The nanobody covers a face of its target built mostly from strands, where nonpolar patches sit among positively charged side chains. The target is the DNA ligase D 3'-phosphoesterase domain-containing protein from Archaea. Everything below about structure and binding is computed, not measured: plausible, but only a prediction.

Target sequence: MKSKFVIHEHFSKRKHFDFRFEVGDHLESYAIPKEFPIDSTKRLAVFVGLRPLSALTFEGIIEEGSYGAGKIVIWDSGDIEFSENTDKKKHFILYGNKIKGEFSMINFKDKNWLLSKKD

Starting nanobody: QVQLQESGGGLVQPGGSLRLSCAASGDFSSIKEVGWYRQAPGHQRELVAVKDPAFPPVYTESVKGRFTISRDNARKMVYLQMNSLKPEDTAVYYCNAESREISEDSVDIDEYWGQGTQVTVSS

A model of the two together, with the target as the first chain:
Amino acid sequence: MKSKFVIHEHFSKRKHFDFRFEVGDHLESYAIPKEFPIDSTKRLAVFVGLRPLSALTFEGIIEEGSYGAGKIVIWDSGDIEFSENTDKKKHFILYGNKIKGEFSMINFKDKNWLLSKKD
Amino acid sequence: QVQLQESGGGLVQPGGSLRLSCAASGDFSSIKEVGWYRQAPGHQRELVAVKDPAFPPVYTESVKGRFTISRDNARKMVYLQMNSLKPEDTAVYYCNAESREISEDSVDIDEYWGQGTQVTVSS
């Protein structure tokens, strides 16, 4: 089944990426402190909760005085196709403009996941 | 450090309304996500509503259109307006807040919970 994803670049006090993808009628959101992986390098992805589907196309500025103040832009977006999506493992294909290919996420502690590109 | 205290629970008839309040003390400006959860006897705690500053709220399906979460940063308050209450909404309601520290190679999450406030909708 094909769903949508977005990778946001968040220009805040600590620049990071947010990886968000559709599960049912919401998005799951993962904060990635380093760059989104383009090879088998493992990257920390931390589950940070749910977001509404409207976040798939969001770009904007969060005002000063709120947590996460700064600029949010879409770094990449497209289709995501899961072959596995459980609480412990995710395997999926990304069909983005920048990011393409097969990826895995493995939960290793609480909200912490390791994200990497396969192959 | 943040401390949360809920109020506004009580006994109400079906179809009635309640407004839950959650007062925060401490560094509320460090809080990114706020939410409401509920737990009925014999059930797991479940999400009711969550709000991130950048996005519209997310609600669990059973409360969509009936409940509204809101946040007042100046007063350090989180609210849950509950309309058209049903016996199935009977639960202890907990206010939740999450702060986040992102560094070069980590994301540290601190969660804060209130003590809970009982909502009882008579059958």

Both chains are numbered sequentially, so the nanobody numbers follow no antibody scheme. In the starting model, CDR1 and CDR2 lie over target residues Leu50 to Phe58, Ile62 and Tyr67. CDR3 reaches across to Arg14, His16, Pro33, Val46, Val48 and Lys111. Swaps are tried on the running best, which at first is this starting design.

True or false: making R100F and V107D together in CDR3 would cost the binder some of its binding to the target. The binder's Arg100 hydrogen-bonds to the backbone of Val48 and packs against Val48 and Tyr67, though it also sits near the like-charged Arg51. Val107 rests on Pro33 and Val46. True: a large loss is predicted, and the running best stays as it was. The model can no longer place the variant with confidence. A likely factor is the negative charge that V107D brings to a nonpolar spot, but the two swaps can't be separated.

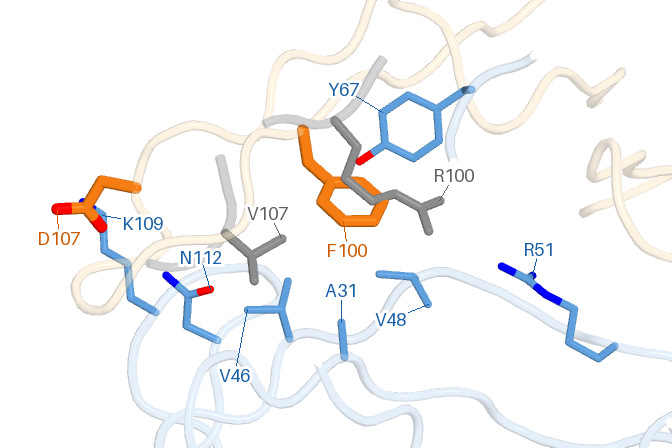
R100F and V107D, with the old side chains in gray, the new ones in orange and target residues Ala31, Val46, Val48, Arg51, Tyr67, Lys109 and Asn112 in blue. Only one of the repeated predictions is pictured each time, with dashes for its possible hydrogen bonds; the discussion ignores those that don't recur across predictions.

I wonder if you could help me understand the effect of E104L plus S106V on how well the binder recognises the target. Both residues are in CDR3 and make only light contact, Glu104 near Arg14, Pro33 and Lys34, and Ser106 near Pro33 and Leu44. Recognition is predicted to suffer badly, so neither swap is kept. There is again no trustworthy pose to read. Losing a negative charge close to Arg14 and Lys34 may contribute, though contacts this light hardly explain so large a drop.

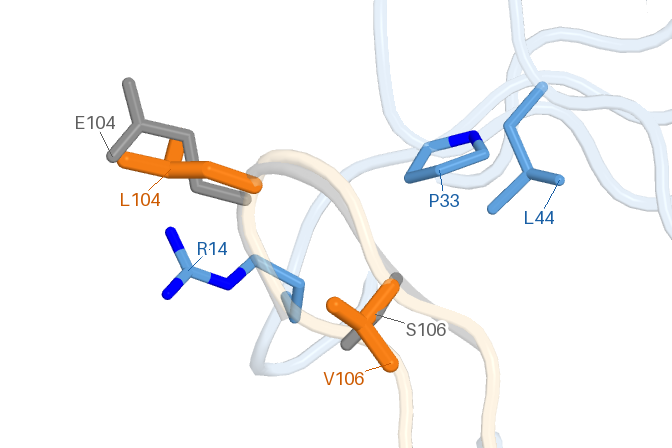
E104L and S106V, with target residues Arg14, Pro33 and Leu44.

Does the I31L variant outperform the running best at binding? Ile31, in CDR1, just grazes the target's Tyr67. No, the two are predicted to perform about alike, and the swap is not carried forward. Leu31 grazes Tyr67 in the same way, as might be expected when one nonpolar side chain replaces another of the same size at the edge of the interface.

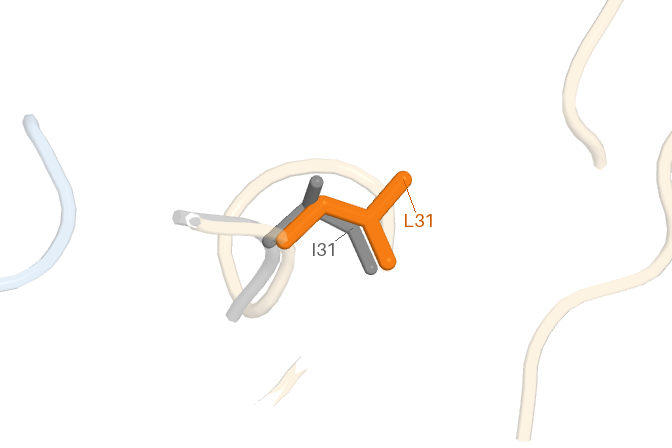
I31L, where no target residue is close enough to be drawn.

What happens to affinity for the target when K32Y is introduced into CDR1? Lys32 packs against Tyr67 but lies close to Arg51, another positive charge. Affinity is predicted to fall, and Lys32 stays. Tyr32 still packs on Tyr67 and adds Gly68, while Arg100 loses its backbone hydrogen bond to Tyr67 and Ile109 its packing on Val46. The bulkier ring may disturb its neighbours more than the relief of charge repays.

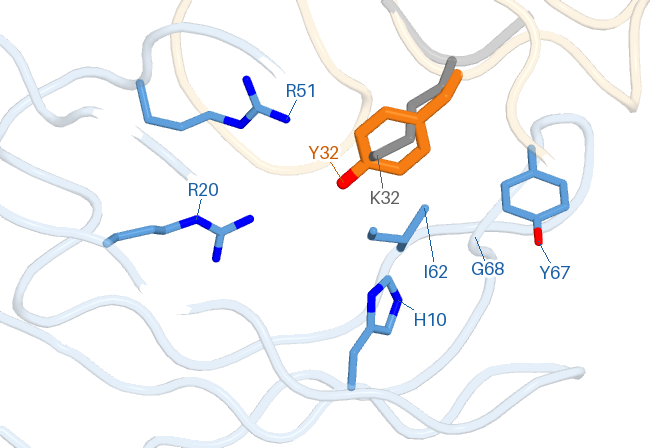
K32Y, with target residues His10, Arg20, Arg51, Ile62, Tyr67 and Gly68.

Which better describes the F55I variant: a stronger binder than the running best, or a weaker one? Phe55, in CDR2, packs against five target residues: Arg20, Arg51, Pro52, Ala55 and Phe58. A much weaker one, by prediction, so Phe55 remains. The variant has no reliable pose of its own. Isoleucine is nonpolar too, but it is smaller and has no aromatic ring, so it probably can't fill the same space.

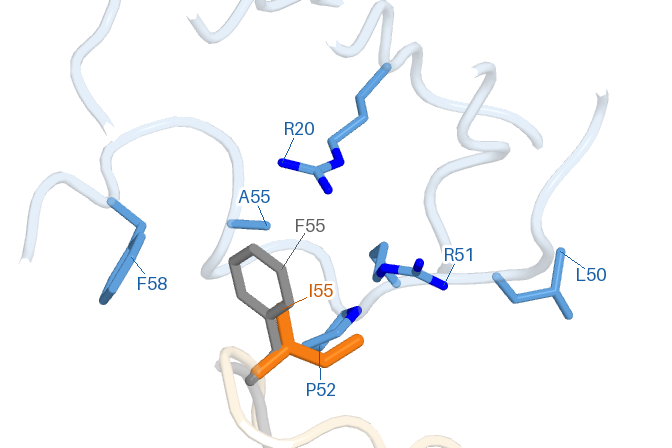
F55I, laid onto the earlier design's pose, with target residues Arg20, Leu50, Arg51, Pro52, Ala55 and Phe58.

What happens to binding when V58F in CDR2 is paired with E111D in CDR3? Val58 packs on Leu50, Arg51 and Pro52, and Glu111 forms a salt bridge with the target's Lys111. It likely goes down, and the pair is dropped. Phe58 keeps Leu50 and Pro52 but trades Arg51 for His26, while Asp111 preserves the salt bridge. The larger ring may fit less well beside Pro52, though the variant doesn't show which swap does the harm.

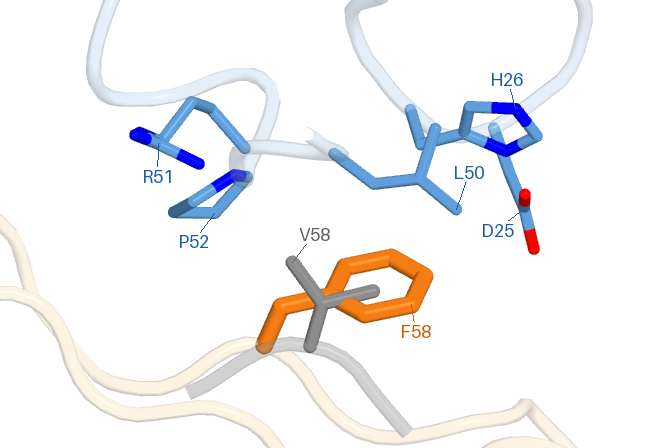
V58F, with target residues Asp25, His26, Leu50, Arg51 and Pro52.

True or false: V107K would cost the binder some of its binding to the target. This is the CDR3 valine that packs on Pro33 and Val46. True, and the predicted loss is large, so Val107 is retained. The model offers no dependable pose. Here the swap stands alone, and the simplest inference is that a long, charged side chain is a poor match for a nonpolar patch.

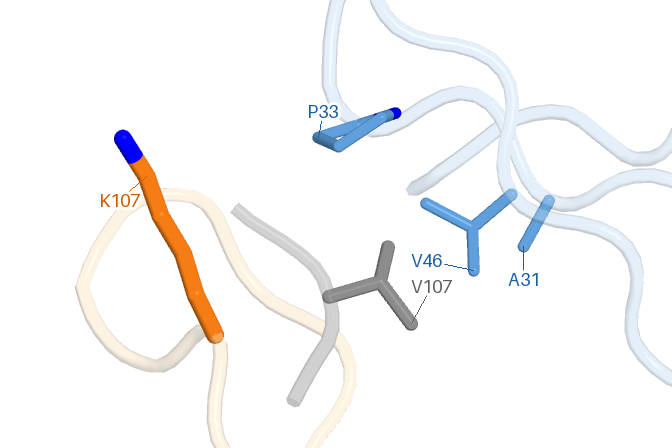
V107K, laid onto the earlier design's pose, with target residues Ala31, Pro33 and Val46.

I wonder if you could help me understand the effect of V107F, which keeps that same position nonpolar, on how well the binder recognises the target. The valine it replaces has Pro33 and Val46 as its partners. Recognition is again predicted to suffer heavily, and the swap is not kept. Phe107 packs on Ala31, Val46 and Val48 but gives up Pro33. Since it has plenty of nonpolar contact, size is the likelier problem.

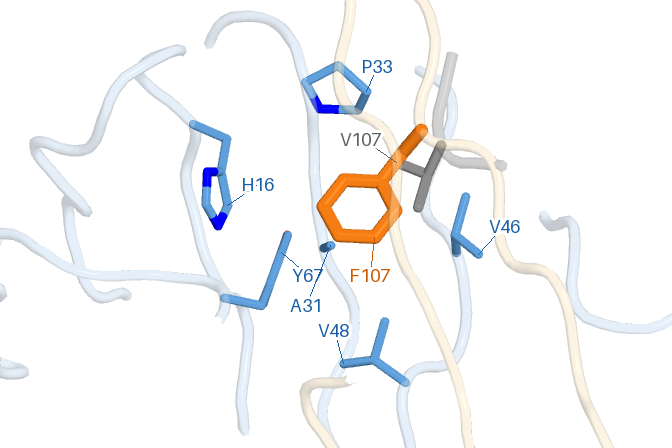
V107F, with target residues His16, Ala31, Pro33, Val46, Val48 and Tyr67.

Does a variant with R100Q and S103G, both in CDR3, outperform the running best at binding? Arg100 has its hydrogen bond to the Val48 backbone and its packing on Val48 and Tyr67, with Arg51 uncomfortably near. Ser103 only skims Arg14 and Pro33. Yes, it is predicted to bind better, and both swaps are carried forward. Gln100 keeps the backbone hydrogen bond to Tyr67 and the packing there, while Ile102 gains a backbone hydrogen bond to Arg14 and Val107 reaches Ala31. Removing a positive charge near Arg51 probably helps, though S103G may share the credit.

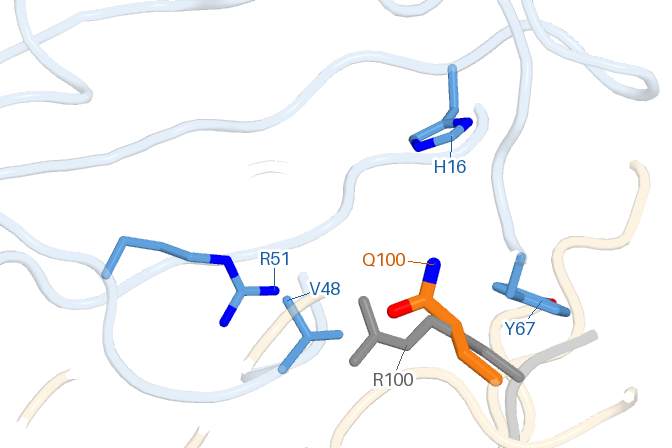
R100Q, with target residues His16, Val48, Arg51 and Tyr67.

What happens to affinity when E33N in CDR1 and P53N in CDR2 go in together? Glu33 holds a salt bridge with Arg51, and Pro53 lightly touches Ser66 and Tyr67. Affinity is predicted to rise, and both asparagines join the running best. Asn33 now hydrogen-bonds to the backbone of Val48, and Asn53 to the backbone of Tyr67. Two new polar contacts plausibly outweigh one lost salt bridge, but the swaps' shares are unknown.

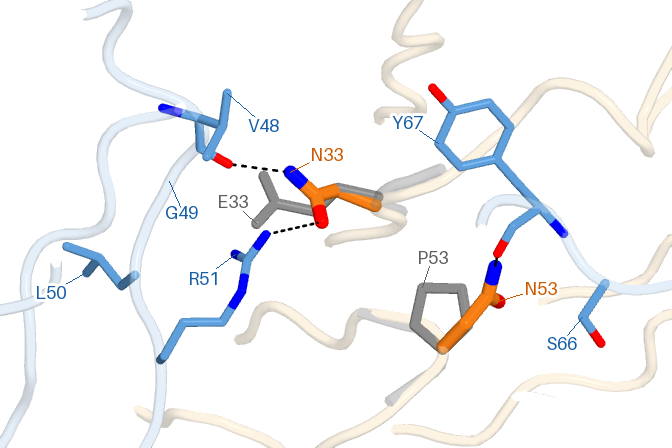
E33N and P53N, with target residues Val48, Gly49, Leu50, Arg51, Ser66 and Tyr67.

Which better describes the S29F variant: a stronger binder than the running best, or a weaker one? Ser29, in CDR1, sits at the rim and brushes Tyr67. Neither; the prediction puts them about level, and Ser29 stays. Phe29 touches Gly65 and Tyr67, but only lightly, so its extra size seems to find little to pack against.

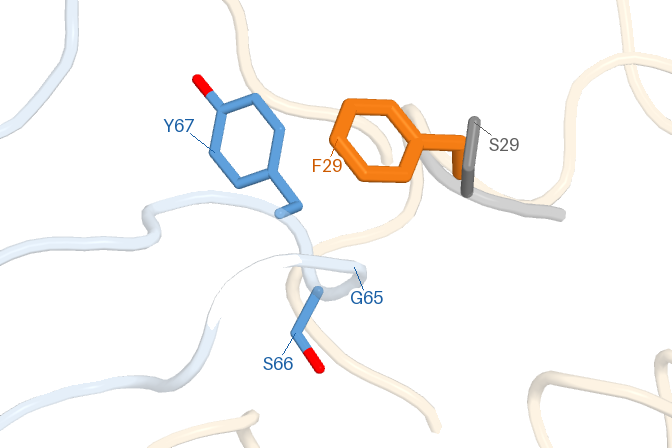
S29F, with target residues Gly65, Ser66 and Tyr67.

What happens to binding when I102D and E111Q are combined in CDR3? Ile102 packs on Arg14, His16 and Pro33, and Glu111 has its salt bridge with Lys111. It likely goes down, and by a lot, so both original residues remain. Asp102 keeps the backbone hydrogen bond to Arg14 and gains one to Tyr67, but the packing is gone, and Gln111 scarcely meets Lys111. Losing nonpolar contact and a salt bridge together is a reasonable explanation, with no way to divide the blame.

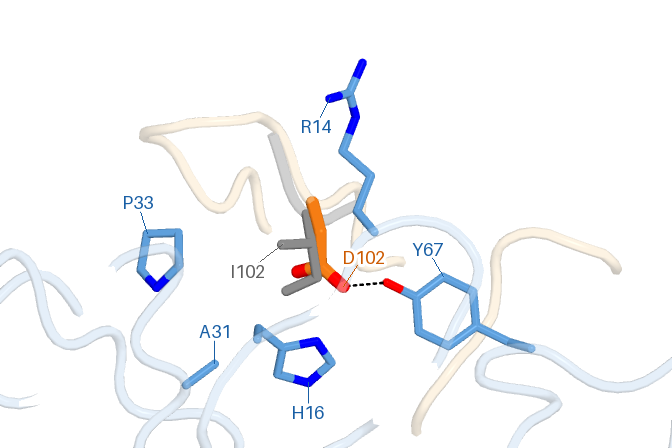
I102D, with target residues Arg14, His16, Ala31, Pro33 and Tyr67.

True or false: G103N together with E111Y would cost the binder some of its binding to the target. Gly103 lies lightly against Arg14 and Pro33, and Glu111 is the salt-bridge partner of Lys111. True, some binding is predicted to be lost, and the pair is left out. Asn103 touches the same residues as before. Tyr111 hydrogen-bonds to Lys111 and packs on it, yet the salt bridges from both Glu111 and Glu98 disappear. The missing negative charge at 111 probably matters, though G103N can't be cleared.

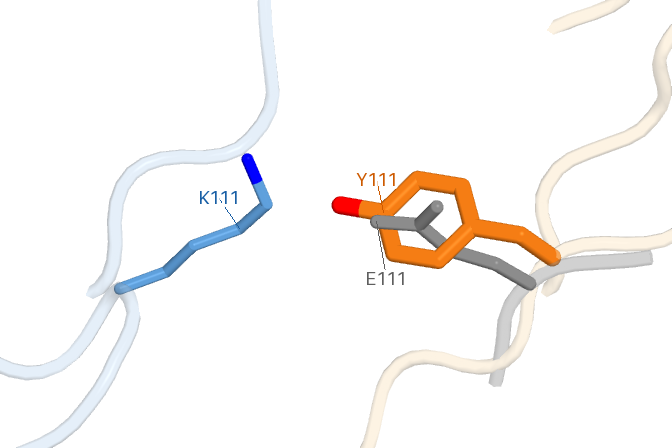
E111Y, with target residue Lys111.

I wonder if you could help me understand the effect of S29I on how well the binder recognises the target. It returns to the CDR1 rim, where Ser29 merely brushes Tyr67. Recognition looks essentially the same in the prediction, and the serine is kept. Ile29 lightly touches Gly65 and Tyr67, which suggests that this spot offers little for a nonpolar side chain to hold.

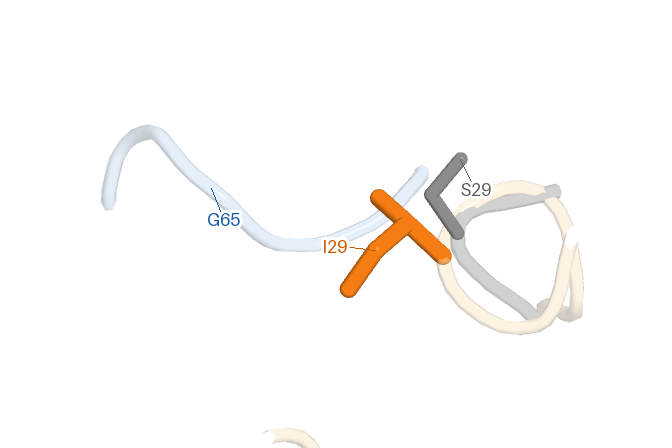
S29I, with target residue Gly65.

Does the I109R variant outperform the running best at binding? Ile109, in CDR3, packs on Val46 and Val48. No, they are predicted to perform about alike, and the swap is not adopted. Arg109 still packs on Val46 but now sits near the like-charged Lys111. Elsewhere, Gln100 gains a hydrogen bond to Tyr67 and Asn73 one to Ser66, which may offset that awkward charge.

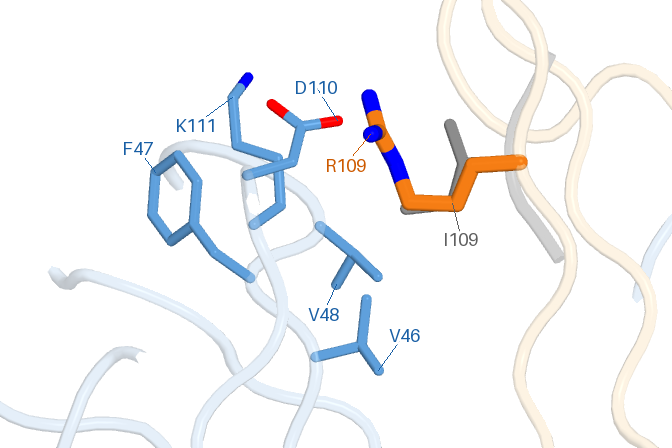
I109R, with target residues Val46, Phe47, Val48, Asp110 and Lys111.

What happens to affinity for the target when S106I is introduced into CDR3? Ser106 sits lightly against Pro33 and Leu44. Affinity is predicted to fall, so Ser106 stays. Ile106 has the same light contacts, and nearby Asp105 loses its packing on Lys34. The added bulk seems to earn nothing, although these contacts explain the drop only in part.

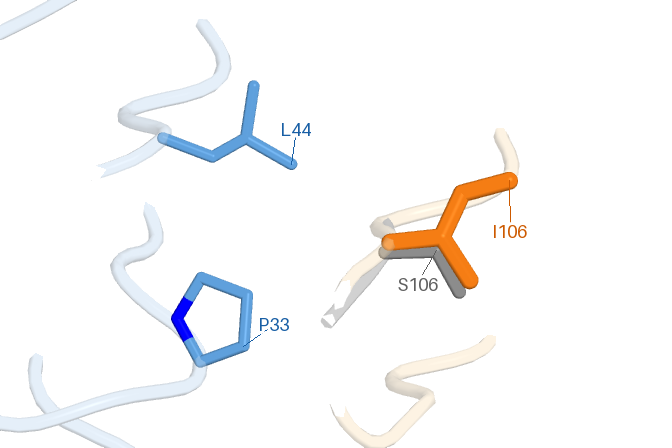
S106I, with target residues Pro33 and Leu44.

Which better describes the K32N variant: a stronger binder than the running best, or a weaker one? Lys32 still packs on Tyr67 with Arg51's like charge close by. A stronger one, by prediction, and the swap is carried forward. Asn32 keeps the packing on Tyr67, Asn53 now packs on Ile62 and Ser66, and Asn73 hydrogen-bonds to Ser66. Shedding a positive charge near Arg51 without adding bulk is the likely benefit.

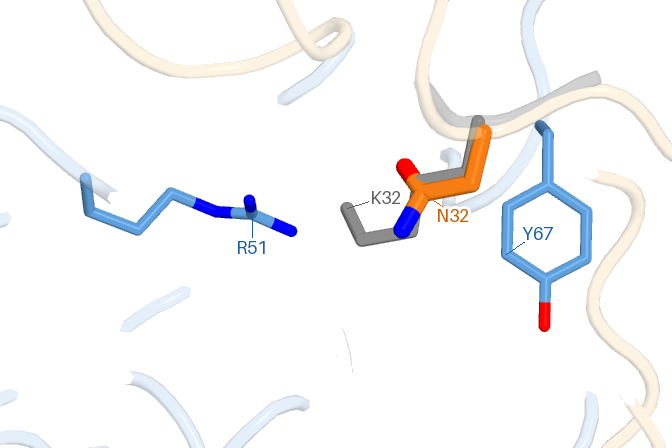
K32N, with target residues Arg51 and Tyr67.

That last variant is the overall best, carrying K32N, E33N, P53N, R100Q and S103G. It is predicted to bind far more strongly than the starting design, through an interface modelled with confidence.

Final nanobody: QVQLQESGGGLVQPGGSLRLSCAASGDFSSINNVGWYRQAPGHQRELVAVKDNAFPPVYTESVKGRFTISRDNARKMVYLQMNSLKPEDTAVYYCNAESQEIGEDSVDIDEYWGQGTQVTVSS

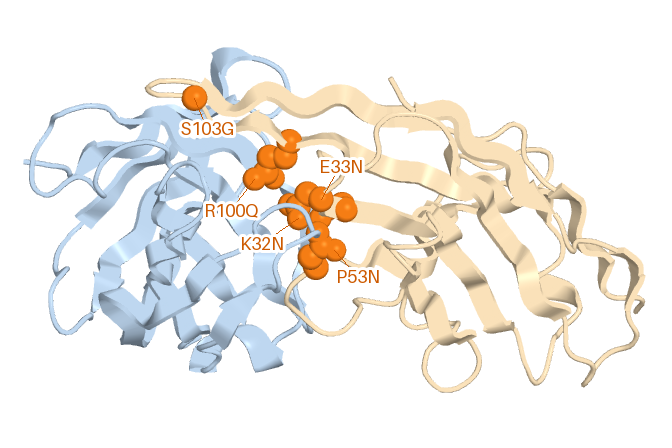
The whole final complex, with the target in pale blue, the binder in pale orange and the side chains that differ from the start as orange spheres.

What does this target want from a binder? The predictions favor an aromatic Phe55 in CDR2, packed around Arg51, Pro52 and Phe58, and a compact, nonpolar Val107 in CDR3, against Pro33 and Val46. At 107, Lys and Phe each fail alone, so both charge and bulk look risky. Near Arg51 and Tyr67, small or medium uncharged polar residues do well: Asn32 on its own evidence, Asn33, Asn53 and Gln100 as members of winning pairs. Tyr32 shows that removing the positive charge isn't enough if the replacement is large, although it was tried in an earlier background.

Around Lys111, a negative charge at 111 looks worth keeping. Every change there coincided with a loss, but always alongside another swap, and Asp111 kept its salt bridge, so the case is suggestive only. The same caution covers Val58 and nonpolar Ile102. Ser106 is better left small, while positions 29, 31 and 109 tolerate the swaps tried and offer little gain. Above all, the predictions advise against adding positive charge beside Arg51, or putting charge or excess bulk on the Pro33 and Val46 patch.